# Side-chain changes in a nanobody against a Dinghuibacter receiver domain

An isoleucine at the start of a helix stands out in this site, with several nanobody side chains gathered around it. It belongs to the target, a response regulator receiver domain-containing protein from Dinghuibacter. Nothing here has been measured: the structures and outcomes all come from computational prediction.

Target sequence: MSSKCAVVLIDDNEVDLFLHEQLLLRAGSFGPVWSFTNPRRALDHLASLPYIDPTERYPIVLLLDIKMPDMDGFSFLDRLDALPASLRRRCHVVLLSATLQIGDTIRAEAHPSVEAFVTKPLTITKLAEIATLVA

Starting nanobody: EVQLVESGGGLVQPGGSLRLSCAASGFTSSTYEAAWFRQAPGKEREFVAESRRDGSLTYGASVVGRFTMSRDDSKNTVYLQMNSLRAEDTAVYYCAALVESPGGVDRLYWGQGTLVTVSS

Co-folded model of the target and the binder:
């Protein structure tokens, strides 16, 4: 059985967020999908999971935009690294960017949850490959 | 599987030259970003040079004018020509590549490194 995984979309761009959420629902390969324009709310949600679903162990894919006001993707990763290790090990981060550069990827690699990078927009083909990261 | 293998390191006197190679394998596309980084003992990894997918080149301030990056797409190899070497260039030199899969997902790969020692 393919393991189900949750997806957390984090992107301050409301249009991208909506389109990517619809694409994830169409793909049907993932379990719950949570969407956030505010990265702080995404962190609150992640931190709540051990209390809401204390026995759940399925992986969580974070589709995280790099460029956001106030808290960018790198600042989000710093906060993610501060969460309890049992939760962090469930998180698989894929960074999204309209223009992906090797310098950003090297900076992101310092964060152990980061696994891959994708140039926006997401597509069904990209989502299929992202799903293999957690299989 | 994508693999990067550096070569060409060695011992050289100050003012000398070396040419490093980074051979890439395990993918069929010639469209990838490549970069050179170096790490001296006890120091953080330092950017040296980058070749972007559009062919543009950028260099670290400490090496500009002395180092030249190039690539040979027929061999899937990038090069770093290092001239006017100085003691402070002593480091392990690493190749990095950002490679897009056929499915459109980018992954970062590193080589194992090649040691350059500049000493009289």
């Amino acid at each position: 059985m393919s393991s189900k995984c949750a997806v957390v979309l984090i992107d301050d761009n409301e249009v991208d967020l909506f389109l990517h959420e619809q694409l994830l629902l169409r793909a049907g390969s993932f379990g719950p999908v949570w969407s956030f324009t505010n990265p702080r709310r995404a962190l609150d949600h992640l931190a709540s999971l051990p209390y809401i679903d204390p026995t759940e162990r399925y992986p969580i894919v974070l589709l995280l935009d790099i460029k956001m006001p106030d808290m960018d993707g790198f600042s989000f990763l710093d906060r993610l690294d501060a969460l309890p290790a049992s939760l962090r090990r469930r998180c698989h981060v894929v960074l999204l960017s309209a223009t992906l550069q090797i310098g950003d990827t090297i900076r992101a690699e310092a964060h152990p949850s980061v696994e891959a990078f994708v140039t926006k927009p997401l597509t069904i083909t990209k989502l299929a490959e992202i799903a293999t990261l957690v299989a | 599987e994508v693999q990067l293998v550096e070569s060409g390191g060695g011992l050289v006197q100050p003012g000398g030259s070396l040419r490093l190679s980074c051979a890439a394998s395990g993918f069929t596309s010639s469209t990838y970003e490549a970069a050179w980084f170096r790490q001296a003992p006890g120091k953080e990894r330092e950017f040296v040079a980058e070749s972007r997918r559009d062919g543009s080149l950028t260099y670290g301030a400490s090496v500009v004018g002395r180092f030249t990056m190039s690539r040979d797409d027929s061999k899937n190899t990038v090069y770093l020509q290092m001239n006017s070497l100085r003691a402070e260039d002593t480091a392990v030199y690493y190749c990095a590549a950002l490679v897009e899969s056929p499915g459109g997902v980018d992954r970062l790969y590193w080589g194992q490194g090649t040691l350059v020692t500049v000493s009289s």

Residues are numbered sequentially along each chain, not by an antibody scheme. The isoleucine is target Ile102, and binder Glu33, Ala35, Glu50, Leu98 and Leu108 surround it. Further along the helix, target Ile106 meets the binder's framework residues Phe37 and Trp110. The binder's CDR3 loop also pairs with a target strand at Phe117 and reaches target Glu129 on another helix. This design is the current lead as the rounds begin.

## Round 1: E33Y

Replacing Glu33 in the binder's CDR1 with tyrosine makes the modelled interaction much weaker, and the change is dropped. The glutamate lies against target Gln101 and Ile102 and hydrogen bonds to the Ile102 backbone, whereas the tyrosine only grazes Ile102. Its rigid ring probably cannot place a polar group where the target's loop turns into helix.

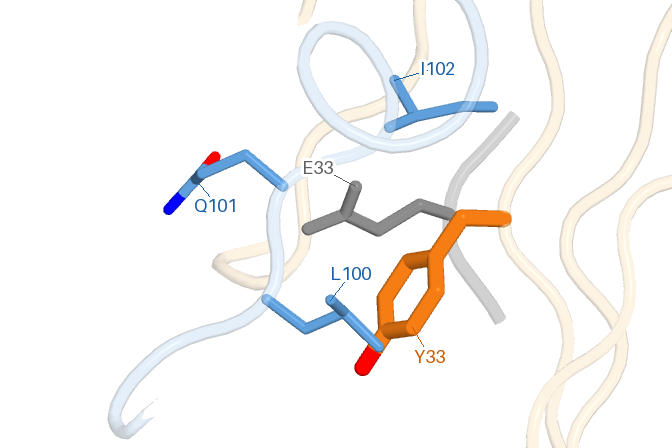
The E33Y change, with the old side chain in gray, the new one in orange, and target Leu100, Gln101 and Ile102 in blue. Throughout, dashed lines are the polar contacts of just the one model drawn; the discussion ignores those that don't recur across predictions.

## Round 2: L98T and G104Y

With L98T and G104Y, both in CDR3, the design scores far below the current lead and is set aside. Binder Leu98 rests on target Leu100, Ile102 and Thr105, while binder Gly104 just brushes target Val118, Lys126 and Glu129. The variant cannot be placed reliably on the target, so it offers no contacts to interpret. Lost hydrophobic surface and added bulk in the loop are both plausible causes.

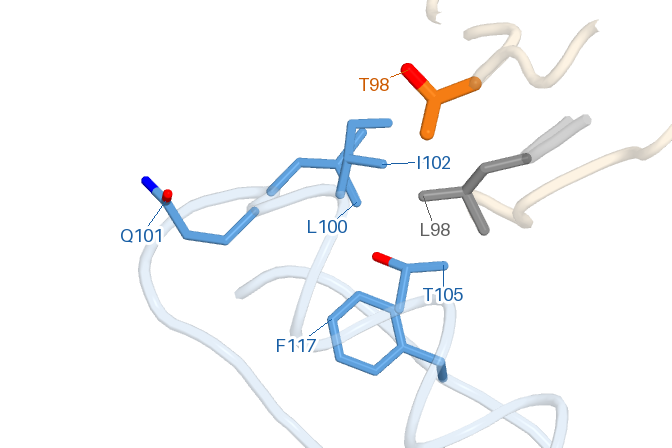
The L98T change beside target Leu100, Gln101, Ile102, Thr105 and Phe117.

## Round 3: R52L

The CDR2 change R52L weakens the modelled interaction, so the arginine stays. Binder Arg52 makes only glancing contact with target Gln101, and leucine has no consistent contact with the target. So small a difference does not readily explain the result.

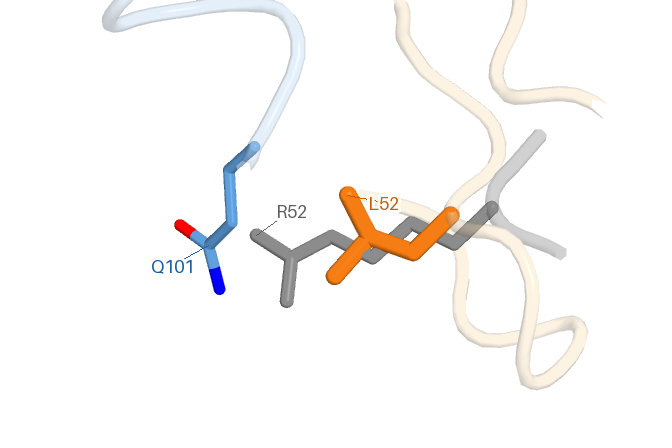
The R52L change near target Gln101.

## Round 4: E33Q

Glutamine in place of binder Glu33 scores above the current lead, and E33Q is carried forward. Gln33 keeps the packing against target Gln101 and Ile102 and the hydrogen bond to the Ile102 backbone, and it adds a bond to the backbone of target Leu100.

A carboxylate can only accept hydrogen bonds, whereas an amide of the same length can also donate them. This stretch of target backbone appears to suit a slim side chain that does both, which would also account for tyrosine's poor showing.

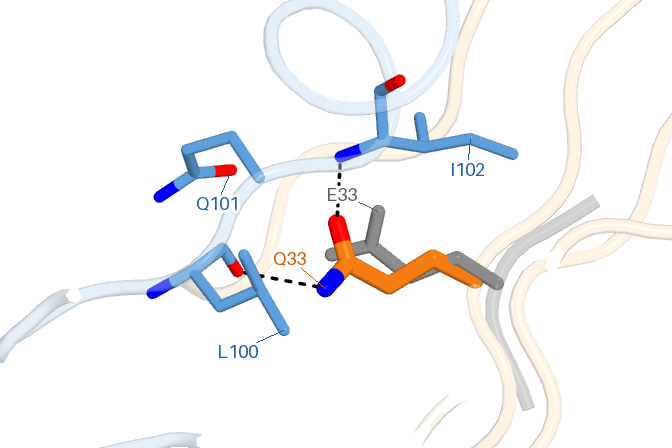
The E33Q change with target Leu100, Gln101 and Ile102.

## Round 5: D106L

When Asp106 in the binder's CDR3 becomes leucine, the modelled interaction gets weaker, and the current lead stands. The main-chain hydrogen bond with target Phe117 survives, as does packing on that residue, but the side chain leaves target Leu100 for Val118. Despite these hydrophobic neighbors, a nonpolar side chain brings no benefit, perhaps because it gives up the Leu100 contact.

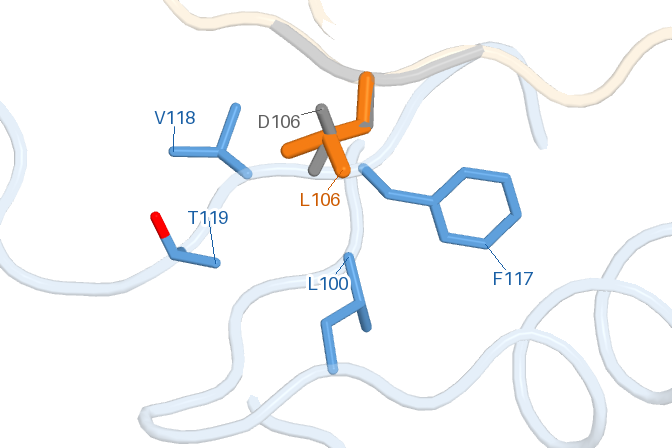
The D106L change among target Leu100, Phe117, Val118 and Thr119.

## Round 6: L108R

L108R, near the end of CDR3, scores far below the current lead and is not kept. Binder Leu108 lies along the target helix against Ile102, Ile106 and Glu109. Arginine forms a salt bridge with target Glu109 and hydrogen bonds to the side chain and backbone of target Thr105, but it leaves both isoleucines.

Elsewhere, binder Gln33 loses its packing on target Gln101, and binder Glu50 takes over its bond to the target Ile102 backbone. The new polar contacts seem a poor trade for hydrophobic cover of the helix.

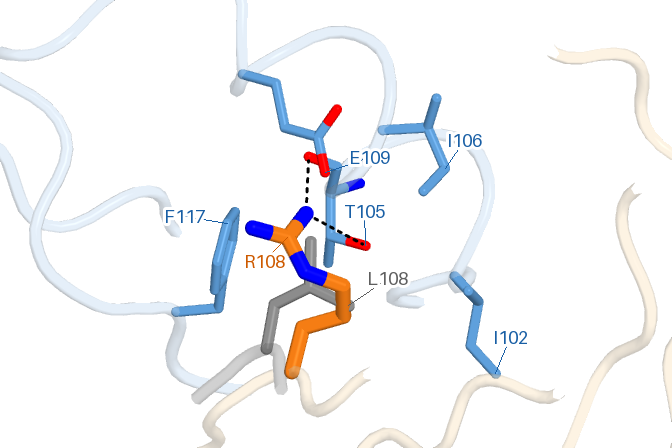
The L108R change against target Ile102, Thr105, Ile106, Glu109 and Phe117.

## Round 7: A35M

Changing binder Ala35 in CDR1 to methionine leaves the modelled interaction far weaker, and alanine is retained. The alanine lightly touches target Ile102 and Ile106. Methionine presses on Ile106, and the nanobody shifts position.

Binder Phe37, Val105 and Arg107 now reach target Ala110, Lys126 and Leu133, respectively. However, binder Gln33 loses its bonds to the target backbone at Leu100 and Ile102, along with its packing on Gln101. The longer side chain probably acts as a wedge.

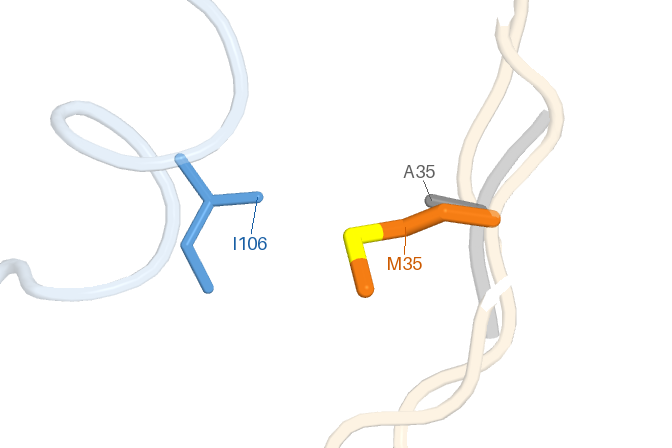
The A35M change near target Ile106, with the old binder superimposed on the new pose.

## Round 8: G103R

G103R in CDR3 scores about level with the current lead, which stays in place. Binder Gly103 hydrogen bonds through its backbone to target Glu129, while arginine instead lies against target Thr125 and Glu129. No salt bridge appears despite the opposite charges, and the added packing may simply offset the lost bond.

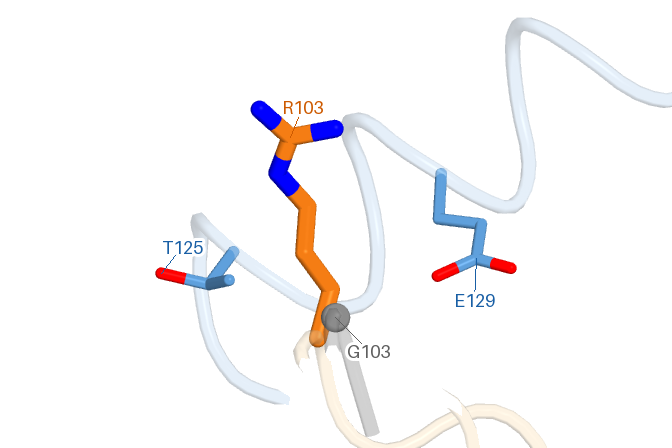
The G103R change beside target Thr125 and Glu129.

## Round 9: D106P

Proline in place of binder Asp106 sharply weakens the modelled interaction and is discarded. It contacts target Leu100, Phe117 and Val118, but the main-chain hydrogen bond with Phe117 is gone. Proline has no backbone NH and restricts the chain's shape, either of which could break the strand pairing.

The disturbance spreads. Binder Gly103 loses its bond to target Glu129, and binder Gln33 loses its packing on target Gln101 and its bond to the Ile102 backbone.

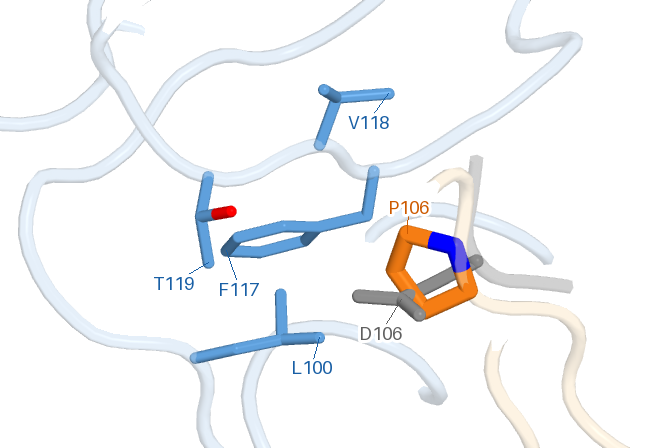
The D106P change with target Leu100, Phe117, Val118 and Thr119.

## Round 10: A97V and L98F

The adjacent CDR3 changes A97V and L98F together score below the current lead, and neither is adopted. Binder residue 97 only skims target Ile102 in either form. Binder Phe98 retains the leucine's contacts with target Leu100, Ile102 and Thr105 and extends to Phe117, while binder Val105 picks up target Ala116.

Against these gains, binder Ser101 and Gly103 lose their hydrogen bonds to target Glu129, and binder Asp106 comes off target Leu100. Extra bulk at the base of the loop may displace its tip, though the two changes cannot be judged separately.

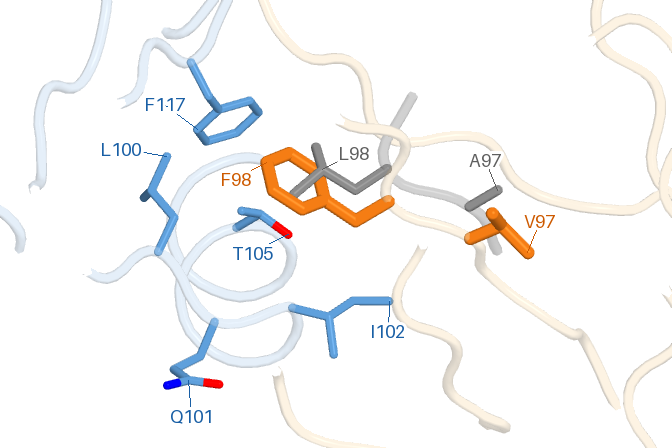
The L98F and A97V changes near target Leu100, Gln101, Ile102, Thr105 and Phe117.

## Round 11: R53S and G103R

Combining R53S in CDR2 with G103R in CDR3 makes the modelled interaction stronger, and both pass into the current lead. Binder Arg53 hydrogen bonds to the backbone of target Leu100 and, through its own backbone, to target Gln101. Serine gives up the former, keeps the latter and also bonds to Gln101 through its hydroxyl. Binder Arg103 again exchanges a backbone bond to target Glu129 for packing.

Because G103R alone is about neutral on the same lead, R53S is the likelier source of the gain, although the two may cooperate. A short hydroxyl side chain seems well matched to the nearby target amide.

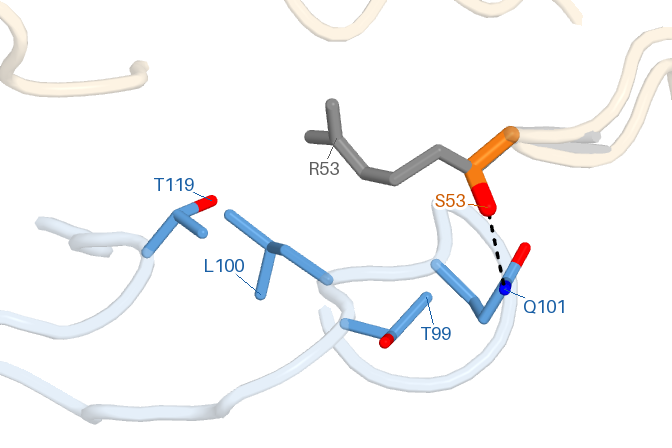
The R53S change beside target Thr99, Leu100, Gln101 and Thr119.

## Round 12: L98Y and D106F

Two aromatic changes in CDR3, L98Y and D106F, put the design far below the current lead, and both are dropped. In the lead, binder Leu98 and Asp106 share target Leu100, with Leu98 also covering target Ile102 and Thr105 and Asp106 pairing with target Phe117. The variant's position on the target is too uncertain to read. Two large rings may crowd this shared space, but neither can be singled out.

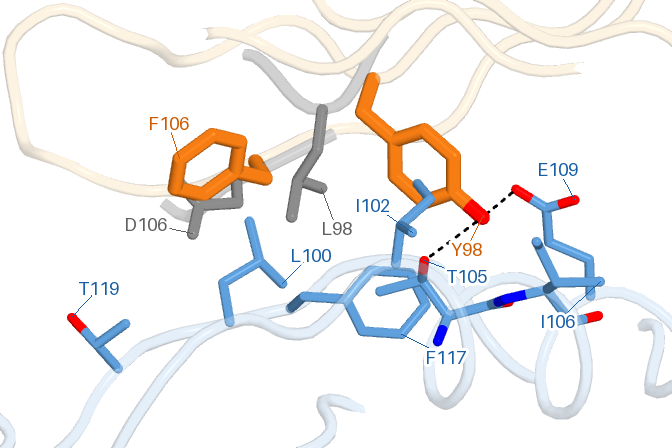
The L98Y and D106F changes with target residues including Leu100, Ile102, Thr105 and Phe117.

## Round 13: D106N

With asparagine replacing binder Asp106, the design scores above the current lead and takes its place. Asn106 preserves the packing on target Leu100 and Phe117 and the main-chain pairing, and its side chain now also hydrogen bonds to the Phe117 backbone.

As with E33Q, an acid becomes an amide of nearly the same shape beside target backbone. The ability to donate a hydrogen bond is the likely advantage, and the side chains of aspartate, leucine and proline all lack it.

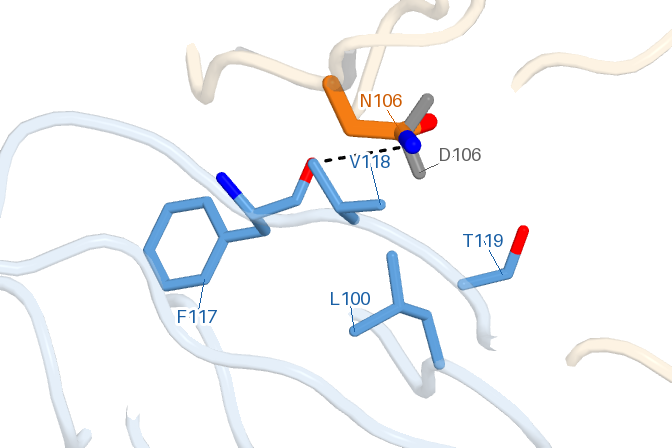
The D106N change among target Leu100, Phe117, Val118 and Thr119.

## Round 14: G104Y

On its own, G104Y makes the modelled interaction much weaker, so glycine remains. Binder Gly104 has only marginal contact with target Val118 and Lys126, whereas tyrosine settles on target Thr125 and Glu129. New hydrogen bonds link the binder's Val105 backbone to target Glu129, and binder Asn106 to target Thr119.

Meanwhile, binder Ser101 and Arg103 lose their hold on Glu129, and the Asn106 side chain releases the target Phe117 backbone. Glycine's small size or flexibility probably allows the loop shape behind those contacts. This change may also contribute to the result of round 2, leaving the effect of L98T unresolved.

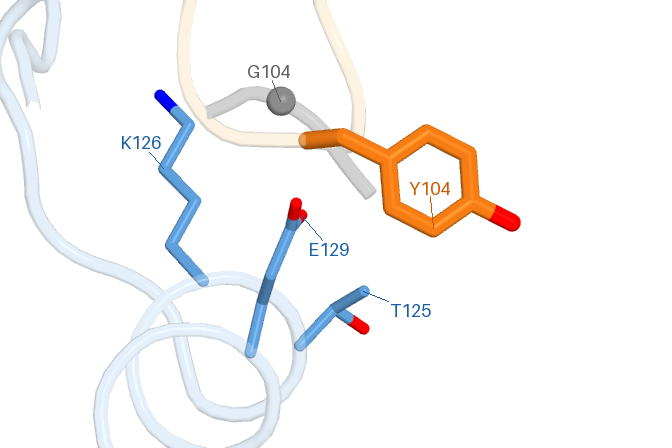
The G104Y change near target Thr125, Lys126 and Glu129.

## Round 15: R107V

The CDR3 change R107V scores below the current lead and is not adopted. Binder Arg107, which bonds to the backbone of target Glu115 in the starting design, by now forms a salt bridge with target Glu129. Valine is short and uncharged and scarcely reaches Glu115, so loss of the charge pair is the likely cost.

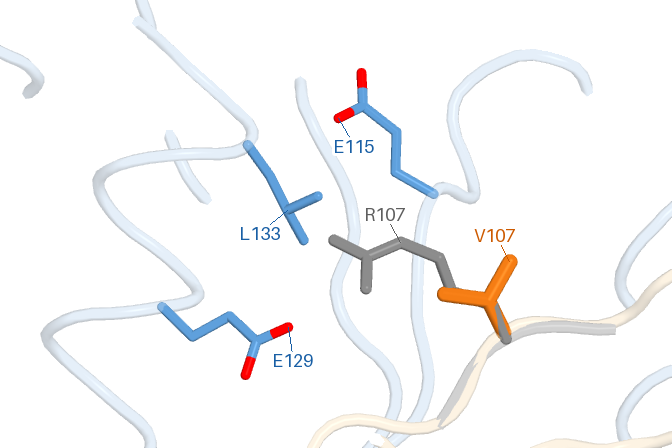
The R107V change with target Glu115, Glu129 and Leu133.

## The design with E33Q, R53S, G103R and D106N

The best design overall comes from round 13. It carries these four changes, and its modelled interaction is far stronger than that of the starting nanobody, with a confidently predicted interface.

Final sequence: EVQLVESGGGLVQPGGSLRLSCAASGFTSSTYQAAWFRQAPGKEREFVAESRSDGSLTYGASVVGRFTMSRDDSKNTVYLQMNSLRAEDTAVYYCAALVESPRGVNRLYWGQGTLVTVSS

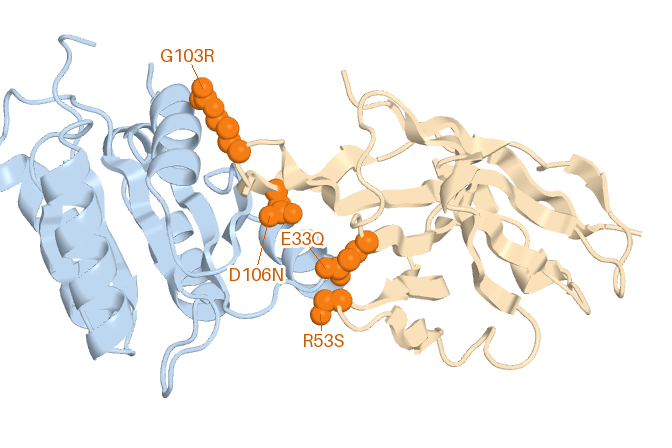
The whole final complex, with the target in pale blue, the binder in pale orange, and side chains that differ from the start as orange spheres.

## What this target wants from a binder

The predictions favor close-fitting hydrophobic cover over the target helix at Ile102, Thr105 and Ile106. Binder Leu98, Leu108, Phe37 and Trp110 supply it, with a small residue at position 35. Beside target backbone, they favor amides over acids: binder Gln33 at target Leu100 and Ile102, and binder Asn106 at target Phe117, with the main-chain pairing intact.

Around target Gln101, the preferred binder has Arg52 and a small polar residue, serine, at position 53. Target Glu129 is best met by a hydrogen bond from binder Ser101 and a positive charge at binder position 107, in a loop that keeps Gly104 and accepts glycine or arginine at 103.

The predictions disfavor tyrosine at binder position 33 or 104, bulk at 35, leucine at 52, leucine or proline at 106, valine at 107 and arginine at 108. Every design replacing Leu98 also scores lower, though each carries another change. Overall, they favor modest polar changes that add a hydrogen bond while leaving the surrounding contacts in place.